Mutational analysis of a minibinder against a flavin reductase like domain-containing protein

The target was a flavin reductase like domain-containing protein from Actinomycetota.

Target sequence: MNVDPSTFRAVLSHVPTAVAVVTAIDGTEPCGMTIGSLGSLSREPPLVLFCVAREARSHPALRTADRYCVSVLAHDQSAVARRFADRDPDRFRYGMFRLHGLPAVVGAAAWLLCARHELVSGGDHTLVIARVEQATHGSSPPLVYHRRSFRTLIPA

Starting binder sequence: ESEEDIRTYKELYLKYAREAREKAEELRRMLEAGVRDPEALRRVAEEVEAAKNLAKFFLKMYLEALQ

Backbone model:
Amino acid sequence: MNVDPSTFRAVLSHVPTAVAVVTAIDGTEPCGMTIGSLGSLSREPPLVLFCVAREARSHPALRTADRYCVSVLAHDQSAVARRFADRDPDRFRYGMFRLHGLPAVVGAAAWLLCARHELVSGGDHTLVIARVEQATHGSSPPLVYHRRSFRTLIPA
Amino acid sequence: ESEEDIRTYKELYLKYAREAREKAEELRRMLEAGVRDPEALRRVAEEVEAAKNLAKFFLKMYLEALQ
Repeated sequence: MNVDPSTFRAVLSHVPTAVAVVTAIDGTEPCGMTIGSLGSLSREPPLVLFCVAREARSHPALRTADRYCVSVLAHDQSAVARRFADRDPDRFRYGMFRLHGLPAVVGAAAWLLCARHELVSGGDHTLVIARVEQATHGSSPPLVYHRRSFRTLIPA
Repeated sequence: ESEEDIRTYKELYLKYAREAREKAEELRRMLEAGVRDPEALRRVAEEVEAAKNLAKFFLKMYLEALQ
């Protein structure tokens, strides 16, 4: 017996998430998508996770990639989030650079350079577990998604 | 890495190095003005440290790309 789908979506929309863009290279072509599922998994080894819908256009490329860049978006980067979520054909033309050969979002709150650790089946998503090889952050507040809106954090 | 990447790393280093200097100057001015609020001082000090770390990170990327 499962919860009603509309109830599931409504309740989970009350769980705030960070917003990130995960990117990789598919052959010679950049690929990437917006995710709201970035999570810390382990300190030793340093692992993160994120989820990729099996129906996403980027799923085949991200499933086969062995390296990723995760750009944790800053509070003023909701347009970047929309660009990658909507698969804007120009999504890589502006506001991007290459970090160890991977596309990365200029001005992100943080960057994580990752290697694939494990892929796990999770219903209609693939759970990607990735080992963090390098990371850095600035002081910008992160972009948050909560109750179907982009928001920013204020100090408690 | 490409010549474009080398240029980008240099530009980001210069940006964050400038930001670090500006934030350090802001902290200095707060102290000279007698600001004693620990939360305000800590916030700016954290901004100084973050900018310095970003500058160091992109300088490393730049130097690696020159090799």

All structures and binding effects described here came from computational prediction rather than measurement.

Step 1. L54Q and M61H altered binder helix 2, where L54 had rested against target W111, T136, H137 and G138, and M61 against target L99 and H100. Predicted binding was weaker, and the starting design remained the reference. Q54 hydrogen-bonded to the H137 backbone and H61 to H100, but Q54 no longer reached W111 or T136. The added polar contacts may not have repaid the lost nonpolar packing.

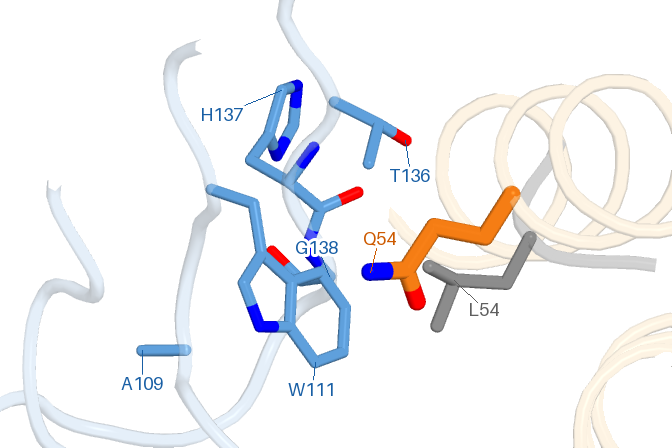
L54Q near target W111, T136, H137 and G138, with the old side chain in gray, the new one in orange and target residues in blue. In every panel, a dashed line is a polar contact in that particular model; the text follows the consensus of the predictions, so the two can differ.

Step 2. F58Y added a hydroxyl to a helix 2 ring that lay against target F97 and W111. Predicted binding was greatly reduced. The binder could not be placed reliably, possibly because this hydrophobic site offered a buried hydroxyl no partner.

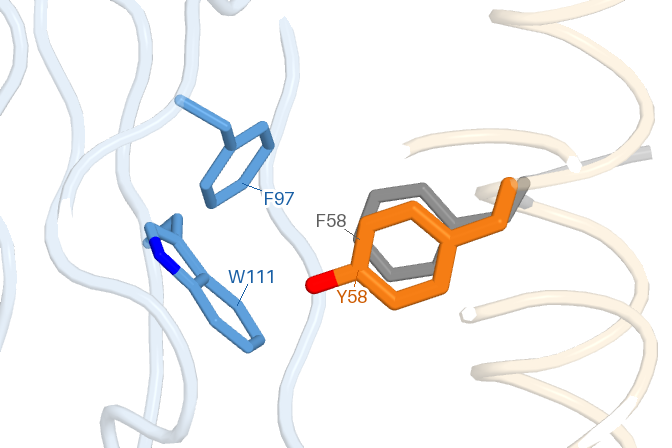
F58Y with target F97 and W111.

Step 3. E1D shortened the binder's N-terminal loop residue, which had hydrogen-bonded to the backbone of target H100. Predicted binding was essentially unchanged, and the mutation was not retained. D1 made no persistent contact, suggesting that the original bond contributed little.

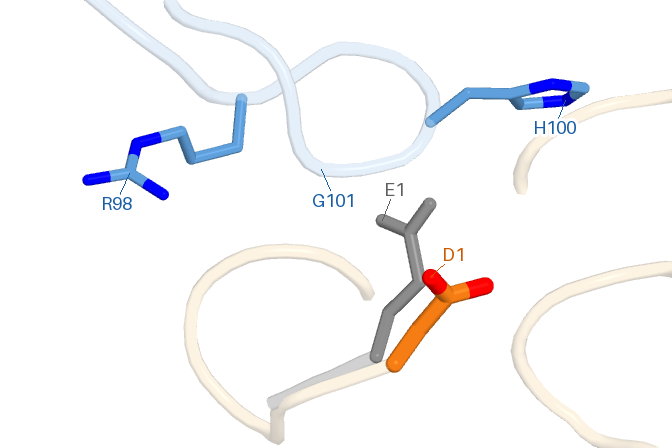
E1D with target R98, H100 and G101.

Step 4. E1R reversed the charge of the same residue, the partner of the target H100 backbone. Expected affinity stayed about level, and the reference kept E1. R1 also found no lasting partner, so this terminal position seemed indifferent to the sign of its charge.

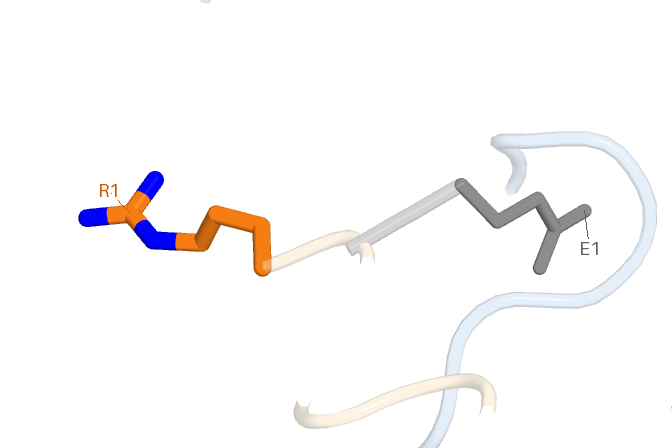
E1R, with the old binder superimposed on the new pose and no target residue near enough to draw.

Step 5. M61V placed a shorter, branched side chain where methionine had contacted target L99 and H100. Predicted binding was improved, and this design became the reference. V61 touched only L99, while binder Y9 gained packing against L99 and a hydrogen bond to the H100 backbone. The smaller residue may have let helix 1 settle closer to the target.

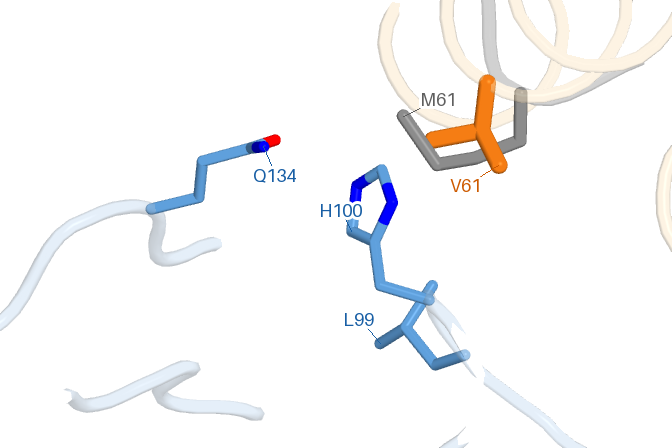
M61V with target L99, H100 and Q134.

Step 6. L12I changed a helix 1 contact with target F97, and E64D shortened a helix 2 residue that grazed target H100. The pair was expected to reduce affinity. I12 still met F97, but D64 had no stable contact, and binder Y9 lost its bond to the H100 backbone. That loss may have mattered, although either mutation could have caused it.

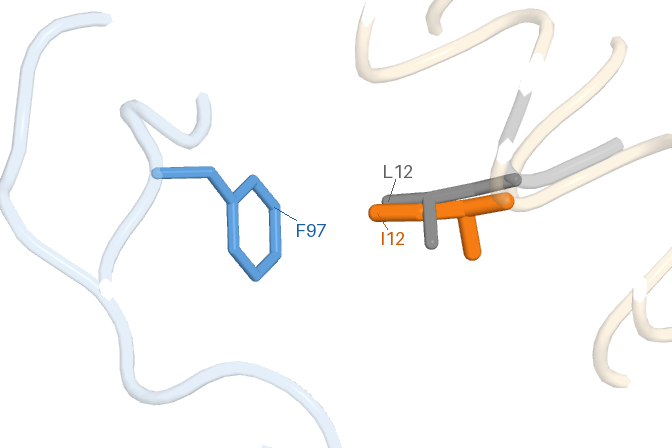
L12I with target F97.

Step 7. L54Y introduced a phenol ring where leucine had contacted target W111, T136, H137 and G138. Predicted binding was much weaker. Y54 nevertheless kept those contacts and hydrogen-bonded to the target backbone at A108, A109 and G138, while binder D5 and Y9 lost packing against target R98. The contacts did not readily explain so large a drop; the cost of stripping water from the hydroxyl was one possibility.

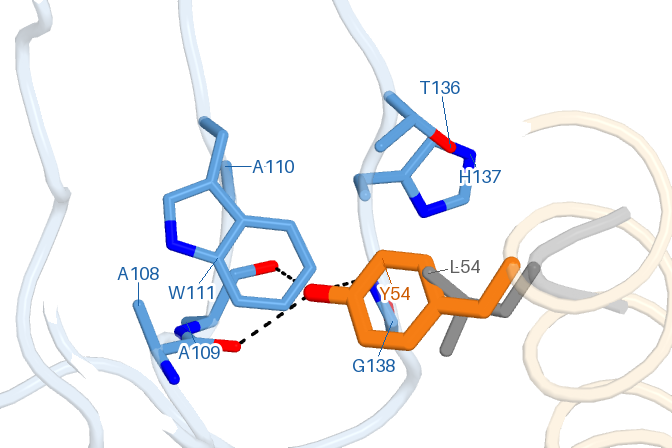
L54Y with target A108, A109, W111, T136, H137 and G138.

Step 8. A50G removed a helix 2 methyl group from beside target G138 and S139, and V61F enlarged a contact with target L99. Predicted binding was about the same, so the reference stood. F61 reached target L99, H100, L113 and Q134, whereas G50 only skimmed the surface. Binder Y9 and L54 lost packing against target R98 and T136, respectively, so gains and losses may have cancelled.

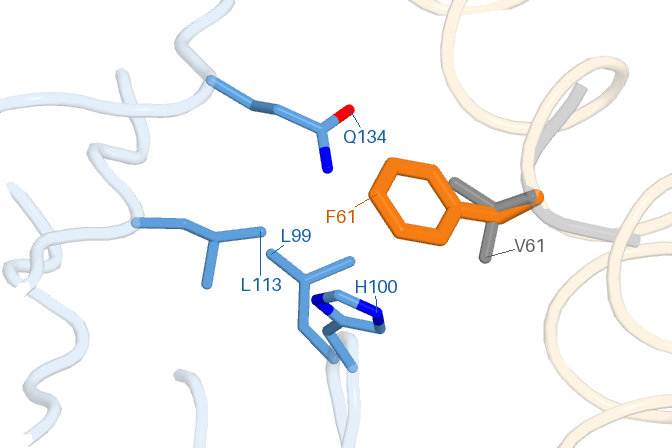
V61F with target L99, H100, L113 and Q134.

Step 9. Y9V was combined with E47Q. Binder Y9, on helix 1, had lain along target F97, R98 and L99 and bonded to the backbone of R98 and H100; E47, on helix 2, had brushed target S139. Expected affinity fell sharply. Q47 remained marginal, while V9 scarcely reached F97 and R98 and made neither bond, pointing to the missing tyrosine as the likelier cause.

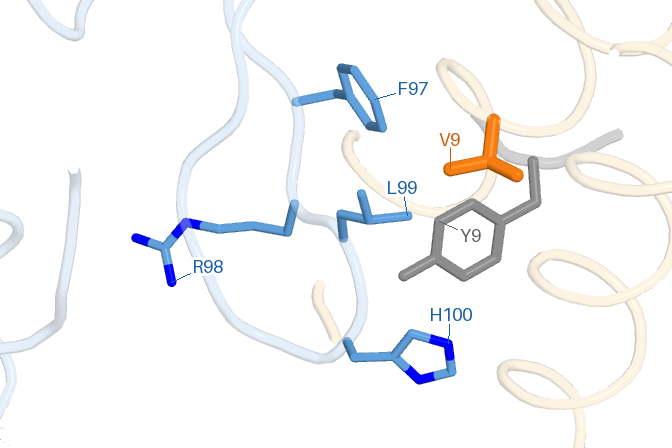
Y9V with target F97, R98, L99 and H100.

Step 10. A50E put a long acidic side chain where alanine had sat against target G138 and S139. Predicted binding was reduced. E50 additionally contacted target H137, but binder Y9 lost contact with target L99. A bulky, charged group probably fitted poorly this close to the target loop.

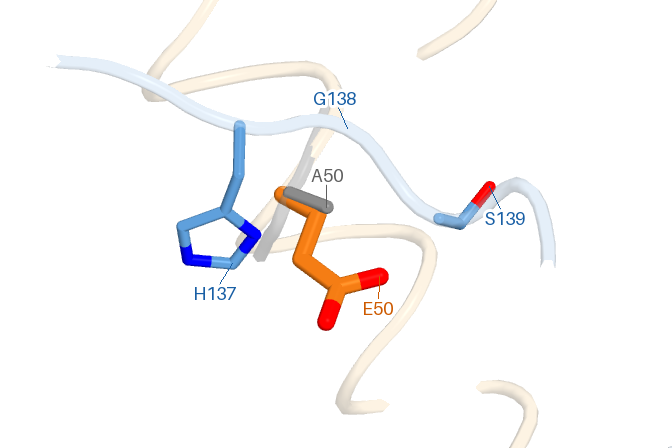
A50E with target H137, G138 and S139.

Step 11. E1M replaced the terminal partner of the target H100 backbone, and R7E reversed a helix 1 charge that had no regular target contact. Together they were expected to reduce affinity. Neither new residue engaged the target, leaving the result unexplained by contacts. Since position 1 had tolerated other mutations, an indirect effect of R7E was plausible.

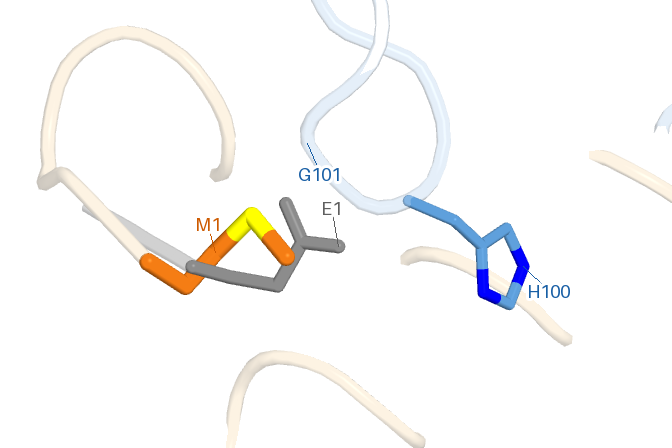
E1M with target H100 and G101.

Step 12. Y9L removed the ring that spanned target F97 through H100, and A50S added a hydroxyl beside target G138 and S139. A large loss of predicted binding followed. S50 bonded to the S139 backbone, but L9 retained only F97, and binder L54 parted from target T136. The new bond apparently could not make up for these losses.

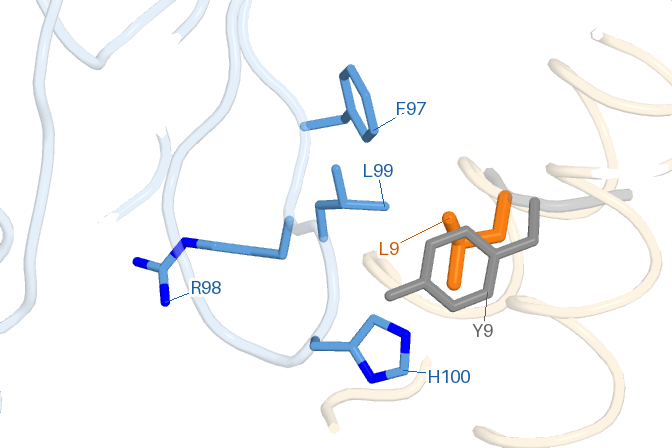
Y9L with target F97, R98, L99 and H100.

Step 13. Y9T and F58L removed an aromatic ring from each helix, the first lying along target F97 through H100 and the second against target F97 and W111. Predicted binding was far weaker. No dependable model of the complex emerged, perhaps because the smaller side chains left too little surface to cover F97.

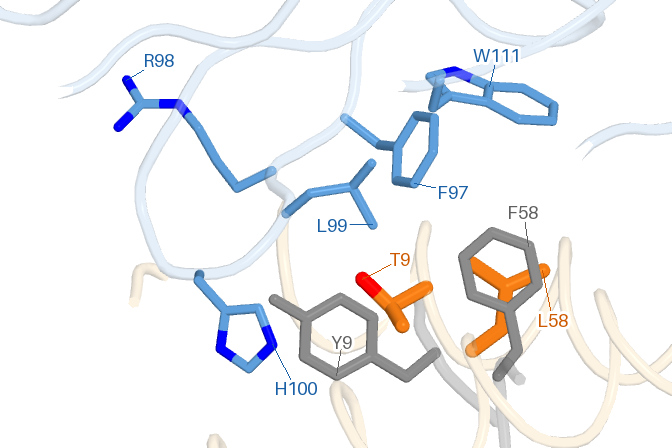
Y9T and F58L with target F97 through H100 and W111.

Step 14. L54G and F57V trimmed helix 2, where L54 had covered target W111 and T136 through G138, and F57 had covered target L99 and T136. The pair was expected to reduce affinity severely. G54 only grazed T136, V57 only grazed target Q134, and the binder shifted, bringing its Y16 onto G138. Bulk in the middle of this helix probably helped hold the binder in register.

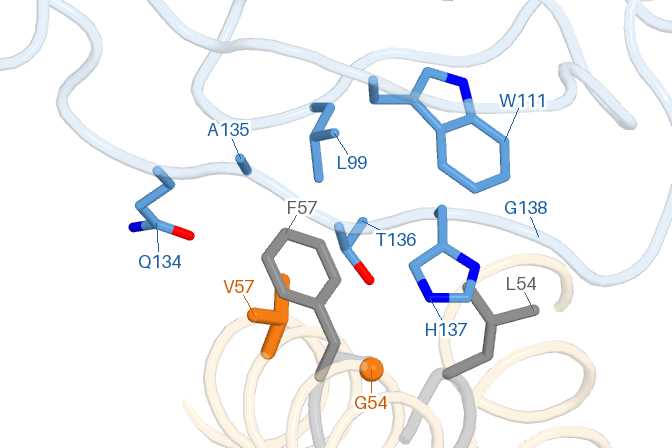
L54G and F57V with target L99, W111 and Q134 through G138.

Step 15. L12Y and F57N introduced polar groups at a leucine that met target F97 and a phenylalanine that met target L99 and T136. Predicted binding dropped steeply. The binder's placement became uncertain; loss of the ring at 57, burial of a hydroxyl at 12, or both could have been responsible.

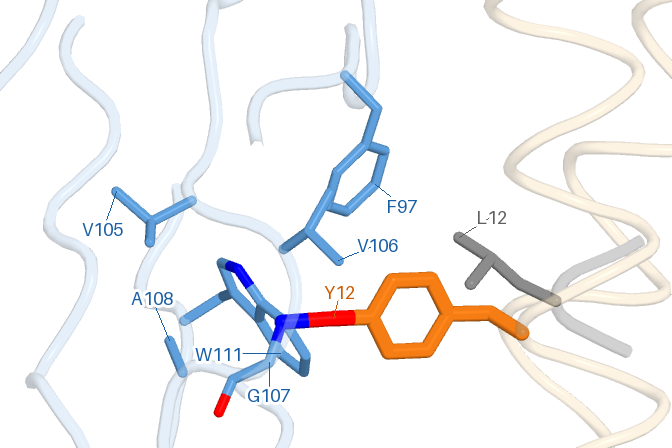
L12Y with target F97, V106, A108 and W111.

Step 16. Y9L was made alone, replacing the tyrosine that contacted target F97 through H100. Predicted binding was weaker. L9 again touched only F97, and new hydrogen bonds from binder E1 and E64 to target G101 and H100, respectively, apparently failed to compensate. The milder loss than in step 12 suggested that A50S had added to the penalty there.

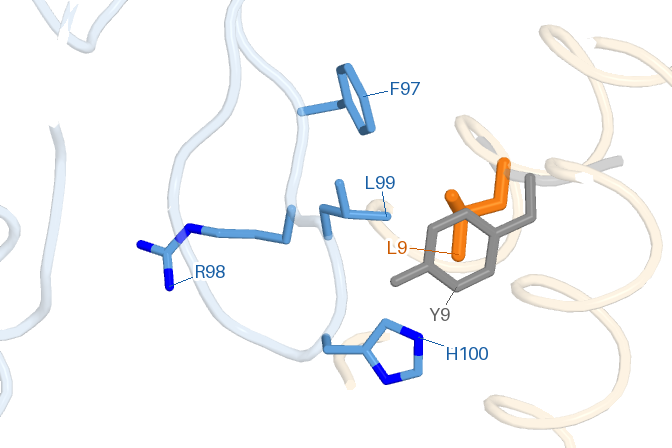
Y9L beside target F97, R98, L99 and H100.

Step 17. L12F and L54F replaced two leucines, one against target F97 and the other against target W111, T136, H137 and G138. Predicted binding was stronger, and both mutations entered the reference. F12 reached target V106 as well as F97, F54 kept the leucine's partners, and binder N53 gained hydrogen bonds to T136 and H137. The rings probably filled the interface more fully, although their contributions were not separated. The contrast with L54Y implicated its hydroxyl more than its size.

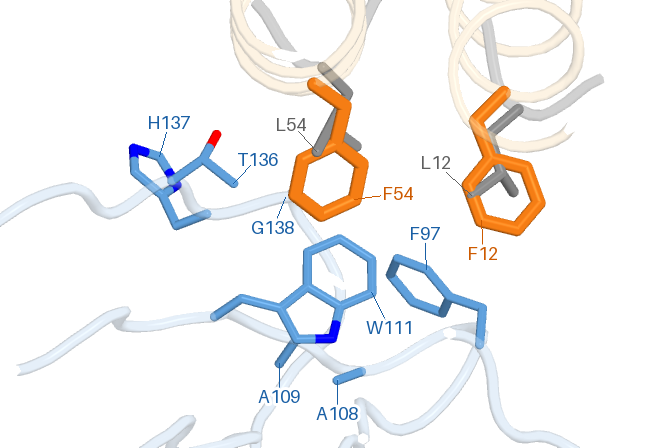
L54F and L12F with target F97, W111, T136, H137 and G138.

Step 18. F12I substituted a branched aliphatic side chain for the ring that bridged target F97 and V106. Predicted binding was reduced, so F12 stayed. I12 lost V106, and binder K60 and E64 lost their bonds to target Q134 and H100, respectively. The longer reach of phenylalanine seemed to suit this site better.

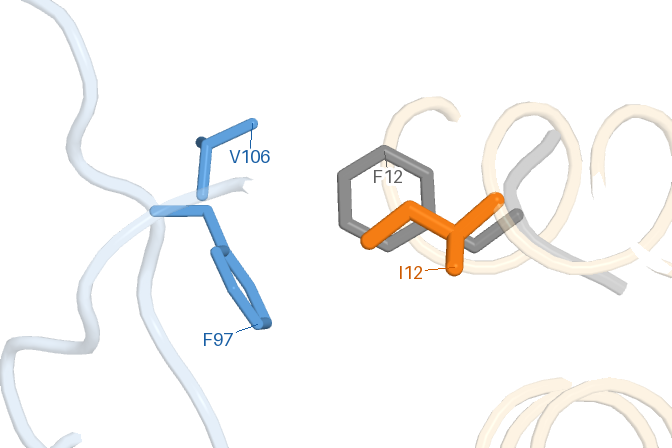
F12I with target F97 and V106.

Step 19. A50G, this time alone, removed the methyl group facing target G138 and S139. The mutation was expected to enhance affinity and was carried into the reference. G50 made only glancing contact, but binder N53 gained a bond to the target H137 backbone, while binder E64 lost its bond to target H100. Glycine may have allowed a closer approach to the loop, a benefit perhaps masked in step 8 by V61F or dependent on the phenylalanines added since.

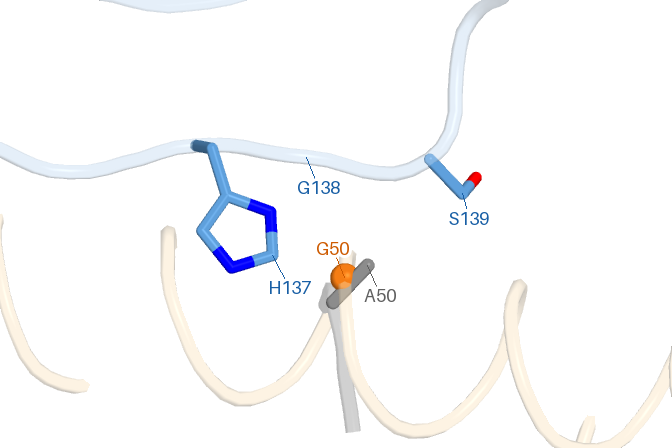
A50G with target H137, G138 and S139.

The best design overall carried L12F, A50G, L54F and M61V. Its predicted binding was much stronger than that of the starting design, and its interface was modelled with confidence.

Final binder sequence: ESEEDIRTYKEFYLKYAREAREKAEELRRMLEAGVRDPEALRRVAEEVEGAKNFAKFFLKVYLEALQ

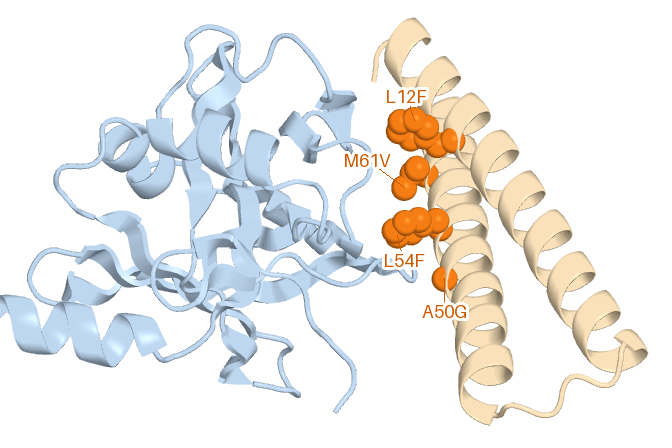
The whole final complex, with the target in pale blue, the binder in pale orange and side chains that differ from the start as orange spheres.

Against this target, the predictions favored an aromatic, largely nonpolar face formed by both binder helices. On helix 1, they favored tyrosine at 9, which bonded to the backbone of target R98 and H100, and phenylalanine at 12, over target F97 and V106. On helix 2, they favored phenylalanines at 54, 57 and 58, which together covered target F97, L99, W111 and A135 through G138. Small residues were preferred on either side, namely glycine at 50 and valine at 61. Binder N53 and K60 supplied hydrogen bonds but were never varied, and position 1 appeared to matter little.

The predictions argued against tyrosine at 54 or 58, glutamate at 50 and smaller residues at 9, and against the combinations that shrank 54, 57 or 58. Extra hydrogen bonds were not enough on their own to improve predicted binding when they came with lost packing or polar groups in the nonpolar core.